The binder in this exercise covers a mostly helical face of NADH dehydrogenase subunit E from Rhodobacterales, where hydrophobic patches lie among charged side chains. It is a 63-residue minibinder that meets this surface chiefly through a long loop and its third helix.

Target sequence: MRLRFLLPLILMASSGSVAAQGALERDPIVRAGFYAIGLADEVRRNCPQISPRLVRAYSYLKSLESYARNAGYSEAEIQALTKNKDAKNALRAEIRADLASRGATPGNASGYCAVGRQEIARGTEAGKLLQEN

Starting binder: MSVEELIEKYEKGGSLLYLKRDFFGFTEEELKIILKAMEKSGNPKYKNRIEDLKAFLEAIKKE

Computed backbone of the complex, before any changes:
């Protein structure tokens, strides 16, 4: 008996690209992007003198989705990210702790405005999503 | 709901994370009403918001 039937088909089954993926919400690029958007979101809600750049935020979200597709995440995984309330709440809590450490606390609009101006002046990803009025 | 209350809901509500799925957490009709309210107010503080919301409403039509 010769074992000739086992050789060539096995090599194509090892698609290691899938094994390199962690949860999309923990991907460093996606997490940094959502952090920037979430920080901008907190600033614009709490500072009347700062408003969002909605087209830029829309384009940035699309770029994060394109990144995720190119990294091998499925449409189902990308859609599930936007519905993951626990991940969003955890990220929002981190953003609010950062804001509080920078003097932006609930009811203190001037603190949020100062953070927003810093982000805009420094040209951070969050600052690129904001405009002073 | 008054015009002022609707504008405040827009200013303090919604989510930038919802831009693609839920139009900033509002319906397209709500956003058009908010745009008209800001335009009719005549308040110069809304100038950038008006321009940005117009551009956003155009951008979502192409998707």
């Amino acid at each position: 008996m010769r074992l000739r039937f086992l050789l060539p088909l096995i090599l194509m089954a090892s698609s290691g690209s899938v094994a390199a993926q962690g949860a999309l919400e923990r991907d460093p690029i996606v997490r940094a992007g959502f952090y920037a958007i979430g920080l901008a979101d907190e600033v614009r809600r709490n500072c009347p003198q700062i408003s969002p750049r909605l087209v830029r935020a829309y384009s940035y979200l699309k770029s994060l989705e394109s990144y995720a597709r190119n990294a091998g995440y499925s449409e189902a995984e990308i859609q599930a990210l936007t519905k993951n309330k626990d991940a969003k709440n955890a990220l929002r809590a981190e953003i609010r702790a950062d804001l509080a450490s920078r003097g932006a606390t609930p009811g203190n609009a001037s603190g949020y405005c100062a953070v927003g101006r810093q982000e805009i002046a420094r040209g951070t990803e969050a600052g690129k999503l904001l405009q002073e009025n | 709901m008054s015009v002022e209350e609707l504008i405040e809901k827009y200013e303090k509500g919604g989510s930038l994370l919802y831009l693609k799925r839920d139009f900033f957490g509002f319906t397209e009709e709500e956003l058009k009403i908010i745009l008209k309210a800001m335009e009719k107010s005549g308040n110069p503080k809304y100038k950038n918001r008006i321009e940005d919301l117009k551009a956003f409403l155009e951008a979502i039509k192409k998707e």

All structures and binding effects here are computed, so however plausible, they remain unmeasured predictions. Each mutant is compared with the template, the best design so far, beginning with the starting binder. Substitutions always refer to the binder.

## Mutant 1: L17N

Binder loop residue Leu17 packs against the target's Phe34 and Ile37. L17N yields a binder predicted to grip the target far less firmly than the template does. No reliable bound structure emerges, probably because a polar amide is a poor partner for this hydrophobic patch. Leu17 stays.

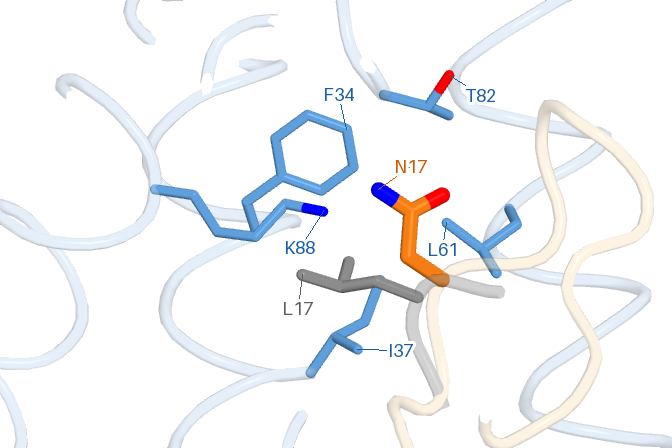
L17N near target Phe34 and Ile37, with the old side chain gray, the new one orange and target residues blue. These views use one predicted model apiece and draw its polar contacts as dashes; only those that persist from model to model count as bonds in the text.

## Mutant 2: G14A

The backbone of Gly14, in the same loop, hydrogen-bonds to target Arg44 and Arg45. Per the model, G14A probably impairs recognition severely. The binder finds no convincing placement, so glycine is kept. The loop may need a conformation, or a closeness to the target, that a methyl group prevents.

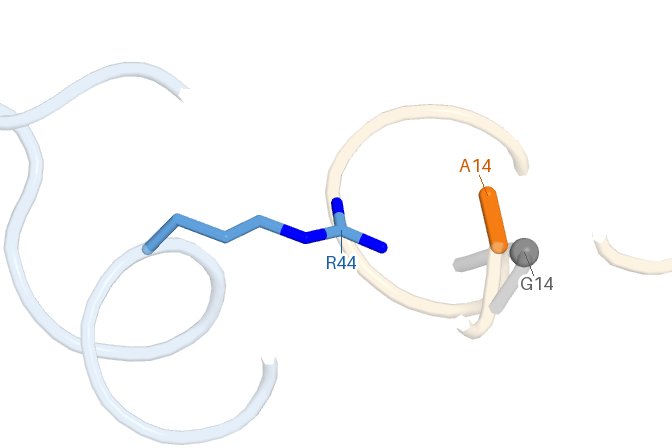
G14A beside target Arg44.

## Mutant 3: N48E

On the binder's third helix, Asn48 rests against target Gln131. Given N48E, the model would expect diminished binding. The glutamate only grazes target Gln131 and Glu132, and binder Tyr18 loses its hydrogen bond to target Lys88. Repulsion from Glu132 may contribute. The template is unchanged.

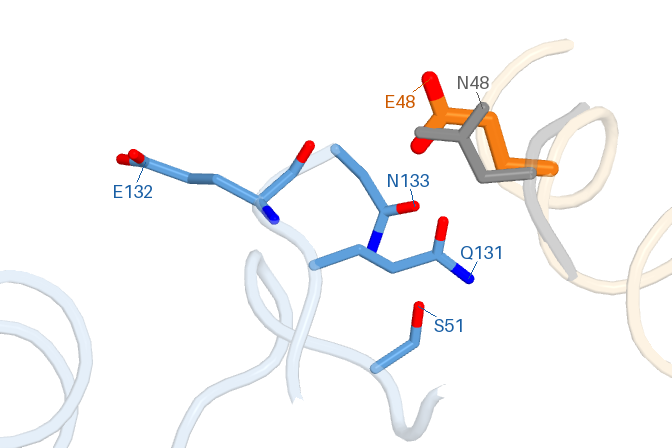
N48E near target Gln131, Glu132 and Asn133.

## Mutant 4: S15A and K20F

In the binder's loop, Ser15 brushes target Asp41, Arg44 and Arg45, while Lys20 lies against target Tyr58 and forms a salt bridge with Glu65. Together, S15A and K20F yield a much weaker predicted grip. The complex cannot be modelled confidently, and both are dropped. Losing the salt bridge is a plausible cause, though neither substitution is tested alone.

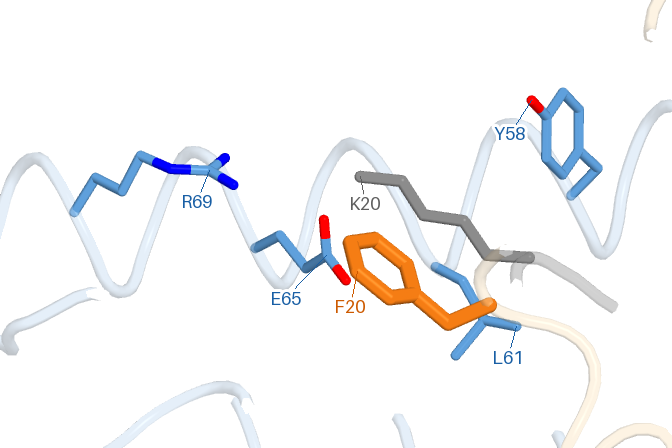
K20F overlaid on the template's pose, near target Tyr58, Leu61 and Glu65.

## Mutant 5: G13S and L16D

The binder's Gly13 makes a backbone hydrogen bond to target Arg44. Its Leu16 packs against target Ala40, Asp41 and Pro52, with a backbone bond to Asp41. Per the model, G13S with L16D probably does great harm to recognition. No dependable pose results, and the pair is discarded. Aspartate may be repelled by target Asp41, but serine could also distort the loop.

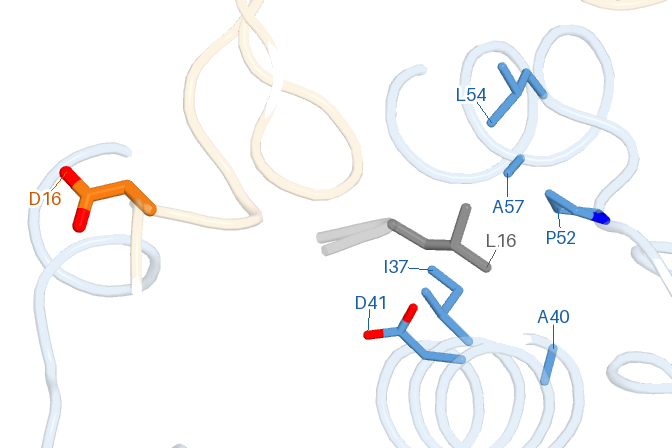
L16D overlaid on the template's pose, near target Ala40, Asp41 and Pro52.

## Mutant 6: A55M

Ala55, in the binder's third helix, makes only glancing contact with target Val55. Given A55M, the model would expect improved binding. Methionine touches that valine just as lightly, but binder Leu19 now packs against target Leu54. The benefit may be indirect, perhaps a subtle reseating of the binder. This mutant becomes the template.

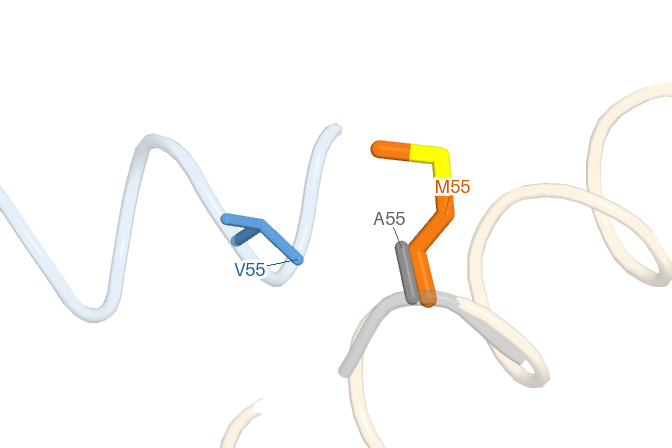
A55M beside target Val55.

## Mutant 7: L19F and N48E

Binder Leu19 nestles against target Leu54, Ala57 and Tyr58. Binder Asn48 contacts target Gln131 and, in this template, hydrogen-bonds to the backbone of Glu132. L19F with N48E yields a binder predicted to hold on far less firmly. It has no trustworthy pose and is set aside. N48E alone was less damaging on the earlier template, which suggests that phenylalanine adds a penalty, possibly by crowding.

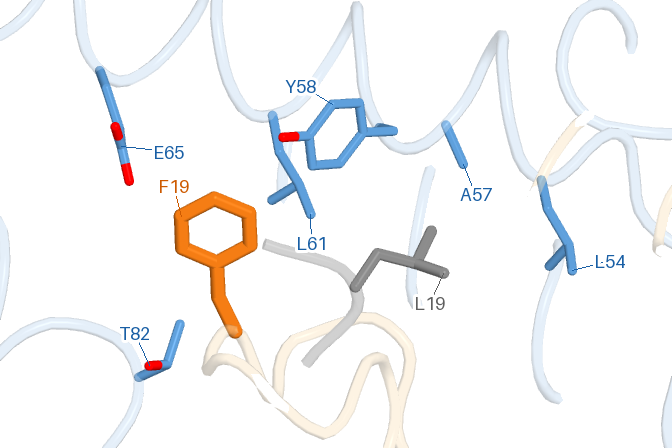
L19F overlaid on the template's pose, near target Leu54, Ala57 and Tyr58.

## Mutant 8: L16I

Leu16 of the binder's loop lies against target Ala40 and Asp41, its backbone bonded to the latter. Per the model, L16I probably impairs recognition greatly. Isoleucine keeps these contacts and also reaches target Ile37, while binder Arg21 loses a hydrogen bond to target Thr82. The contacts hardly explain so large a drop, although branching next to the backbone may strain the loop. Leucine remains.

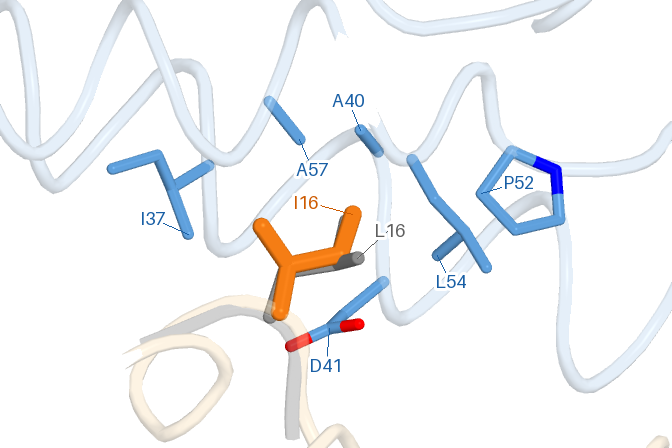
L16I among target Ile37, Ala40 and Asp41.

## Mutant 9: A59K

Ala59, on the binder's third helix, just skims target Val55. Given A59K, the model would expect essentially unaltered binding. Lysine packs against target Tyr58, but binder Phe56 loses its contact with that ring, so the changes may cancel. The template keeps alanine.

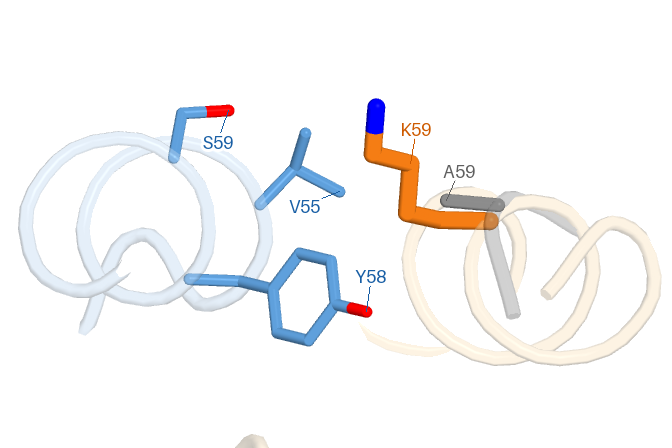
A59K near target Val55 and Tyr58.

## Mutant 10: L53N

In the same helix, binder Leu53 lightly touches target Leu54. L53N yields a binder with a looser predicted grip. Asparagine retains the light touch, and binder Asp52 gains a hydrogen bond to the backbone of target Val55. However, the binder's Leu19, Lys20 and Arg21 lose contacts with target Leu54, Lys62 and Thr82, respectively. Leu53 may help support the loop, and it is retained.

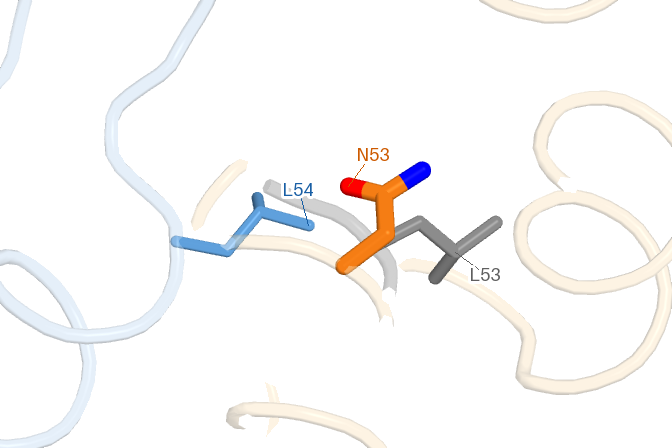
L53N beside target Leu54.

## Mutant 11: L17E and F56Q

Binder Leu17 covers target Phe34 and Ile37, while Phe56, on the binder's third helix, covers target Leu54 and Tyr58. Per the model, L17E with F56Q probably weakens recognition drastically. The binder's position becomes uncertain, and neither is adopted. Both put polar groups on hydrophobic patches, and mutant 1 suggests that losing Leu17 could suffice.

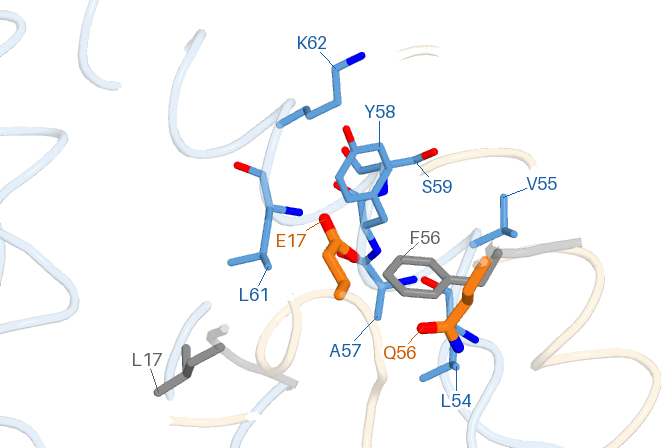
L17E and F56Q overlaid on the template's pose, with target Leu54, Tyr58 and Leu61.

## Mutant 12: R49M and F56D

Arg49, in the binder's third helix, packs against target Ser51 and hydrogen-bonds to Asn133 and the Pro48 backbone. Binder Phe56 sits on target Leu54 and Tyr58. Given R49M and F56D, the model would expect greatly diminished binding. No credible complex appears, so the template stands. Methionine cannot supply arginine's hydrogen bonds, and aspartate brings charge to a nonpolar surface; either could be responsible.

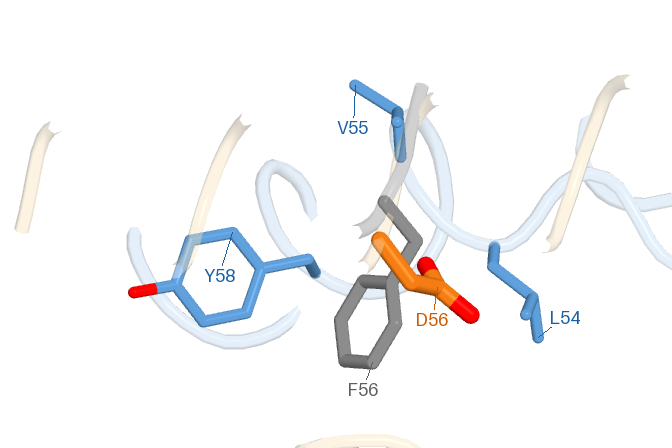
F56D overlaid on the template's pose, near target Leu54, Val55 and Tyr58.

## Mutant 13: K20V and D52W

Binder Lys20 runs along target Tyr58 and Lys62 and pairs with Glu65. Asp52, in the binder's third helix, packs against target Arg53 and Leu54 and hydrogen-bonds to the Leu54 backbone. K20V with D52W yields a far weaker predicted hold. With no well-defined pose, the pair goes no further. Valine cannot form the salt bridge and tryptophan may be too bulky, but their effects cannot be separated.

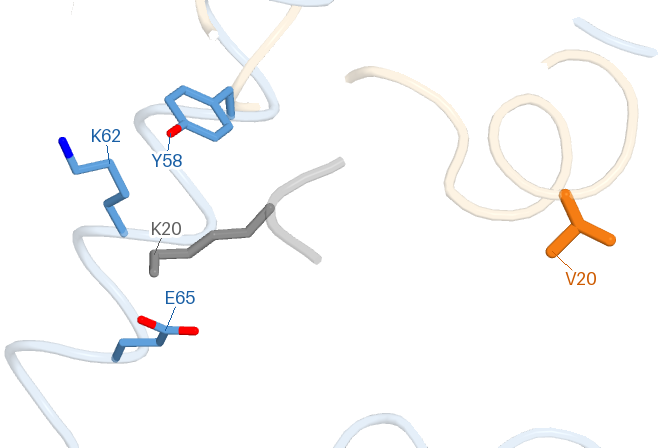
K20V overlaid on the template's pose, near target Tyr58, Lys62 and Glu65.

## Mutant 14: F23E and D52S

Binder loop residue Phe23 has no persistent target contact, whereas binder Asp52 meets target Arg53 and Leu54. Per the model, F23E with D52S probably enhances recognition greatly. Binder Glu23 also makes no lasting contact, but Ser52 hydrogen-bonds to the backbone of target Pro52 and Leu54, and binder Arg49 gains a bond to the backbone of target Ile50. Meanwhile, the binder's Glu11, Ser15 and Leu16 lose contacts with target Arg44, Asp41 and Ala40, respectively.

A small hydroxyl may fit this stretch of backbone better than a carboxylate, though an indirect contribution from F23E cannot be excluded. Both join A55M in the new template.

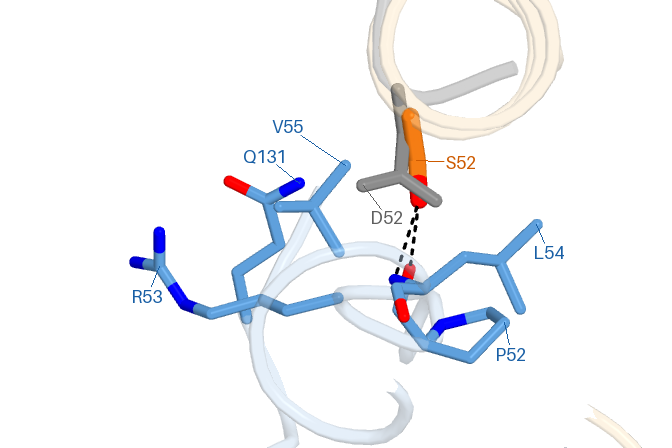
D52S near target Pro52, Arg53 and Leu54.

## Mutant 15: Y10F

Tyr10, in the binder's first helix, hydrogen-bonds through its backbone to target Arg44. Given Y10F, the model would expect reduced binding. Phenylalanine keeps that bond and packs against target Leu54. Binder Leu16 regains target Ala40, while binder Lys20 loses target Lys62. These contacts offer no clear explanation for the decline. Tyrosine stays.

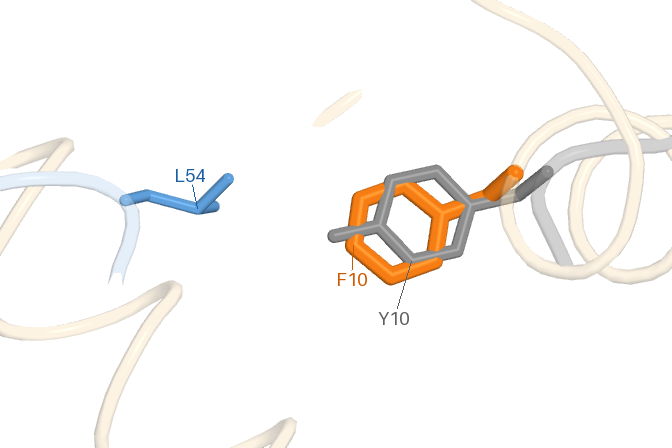
Y10F beside target Leu54.

## Mutant 16: L16Q and L17V

Binder Leu16 contacts target Asp41 and Pro52, and binder Leu17 rests on target Phe34 and Ile37. L16Q with L17V yields a binder predicted to grip much less firmly. No consistent binding mode is found, and the template holds. As with earlier changes here, leucine's shape may matter along with its hydrophobicity, although this pair isolates neither position.

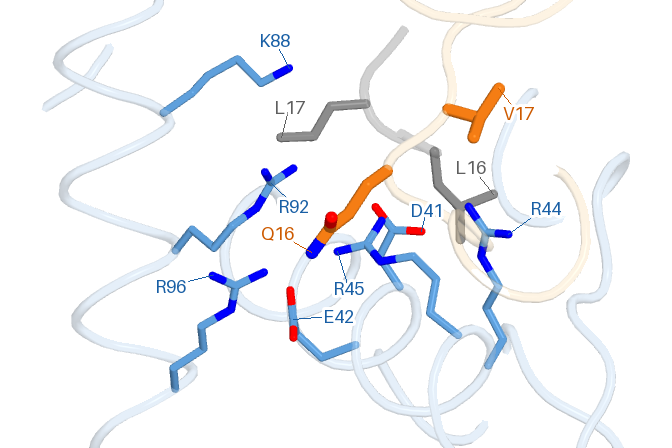
L16Q and L17V overlaid on the template's pose, with target Asp41, Arg44 and Arg45.

## The resulting design

The best design overall is mutant 14, carrying F23E, D52S and A55M. Its interface is modelled with confidence, and its predicted binding is far better than the starting binder's.

Final binder: MSVEELIEKYEKGGSLLYLKRDEFGFTEEELKIILKAMEKSGNPKYKNRIESLKMFLEAIKKE

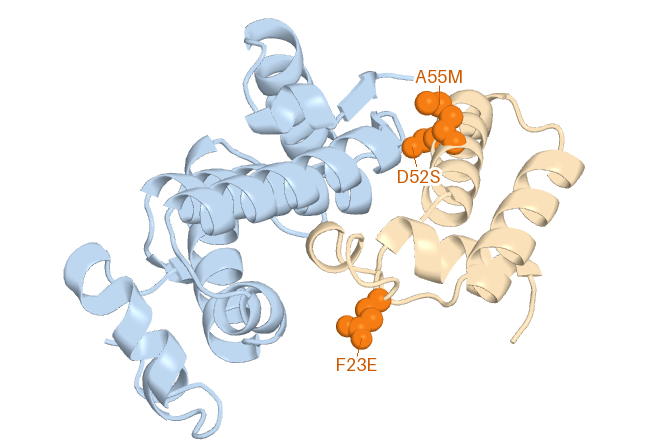
The final complex, with the target pale blue, the binder pale orange and side chains that differ from the start as orange spheres.

## What this target wants

The predictions favor preserving the binder's loop: Gly14 beside the target's arginines, Leu16 against target Asp41, and Leu17 on target Phe34 and Ile37. Evidence from paired substitutions also supports the binder's Gly13, its Leu19 and Phe56 around target Leu54 and Tyr58, and its positive Lys20 opposite target Glu65.

On the binder's third helix, they favor neutral Asn48, hydrogen-bonding Arg49, and hydrophobic Leu53 and Met55. Small, polar Ser52 suits the target's backbone, though it was tested only with binder Glu23. Binder position 59 accepts alanine or lysine.

The changes to avoid, by these predictions, are polar groups on the hydrophobic patches, an acid near target Glu132, and even conservative swaps such as G14A, L16I and Y10F, the last two of which fare worse despite adding contacts.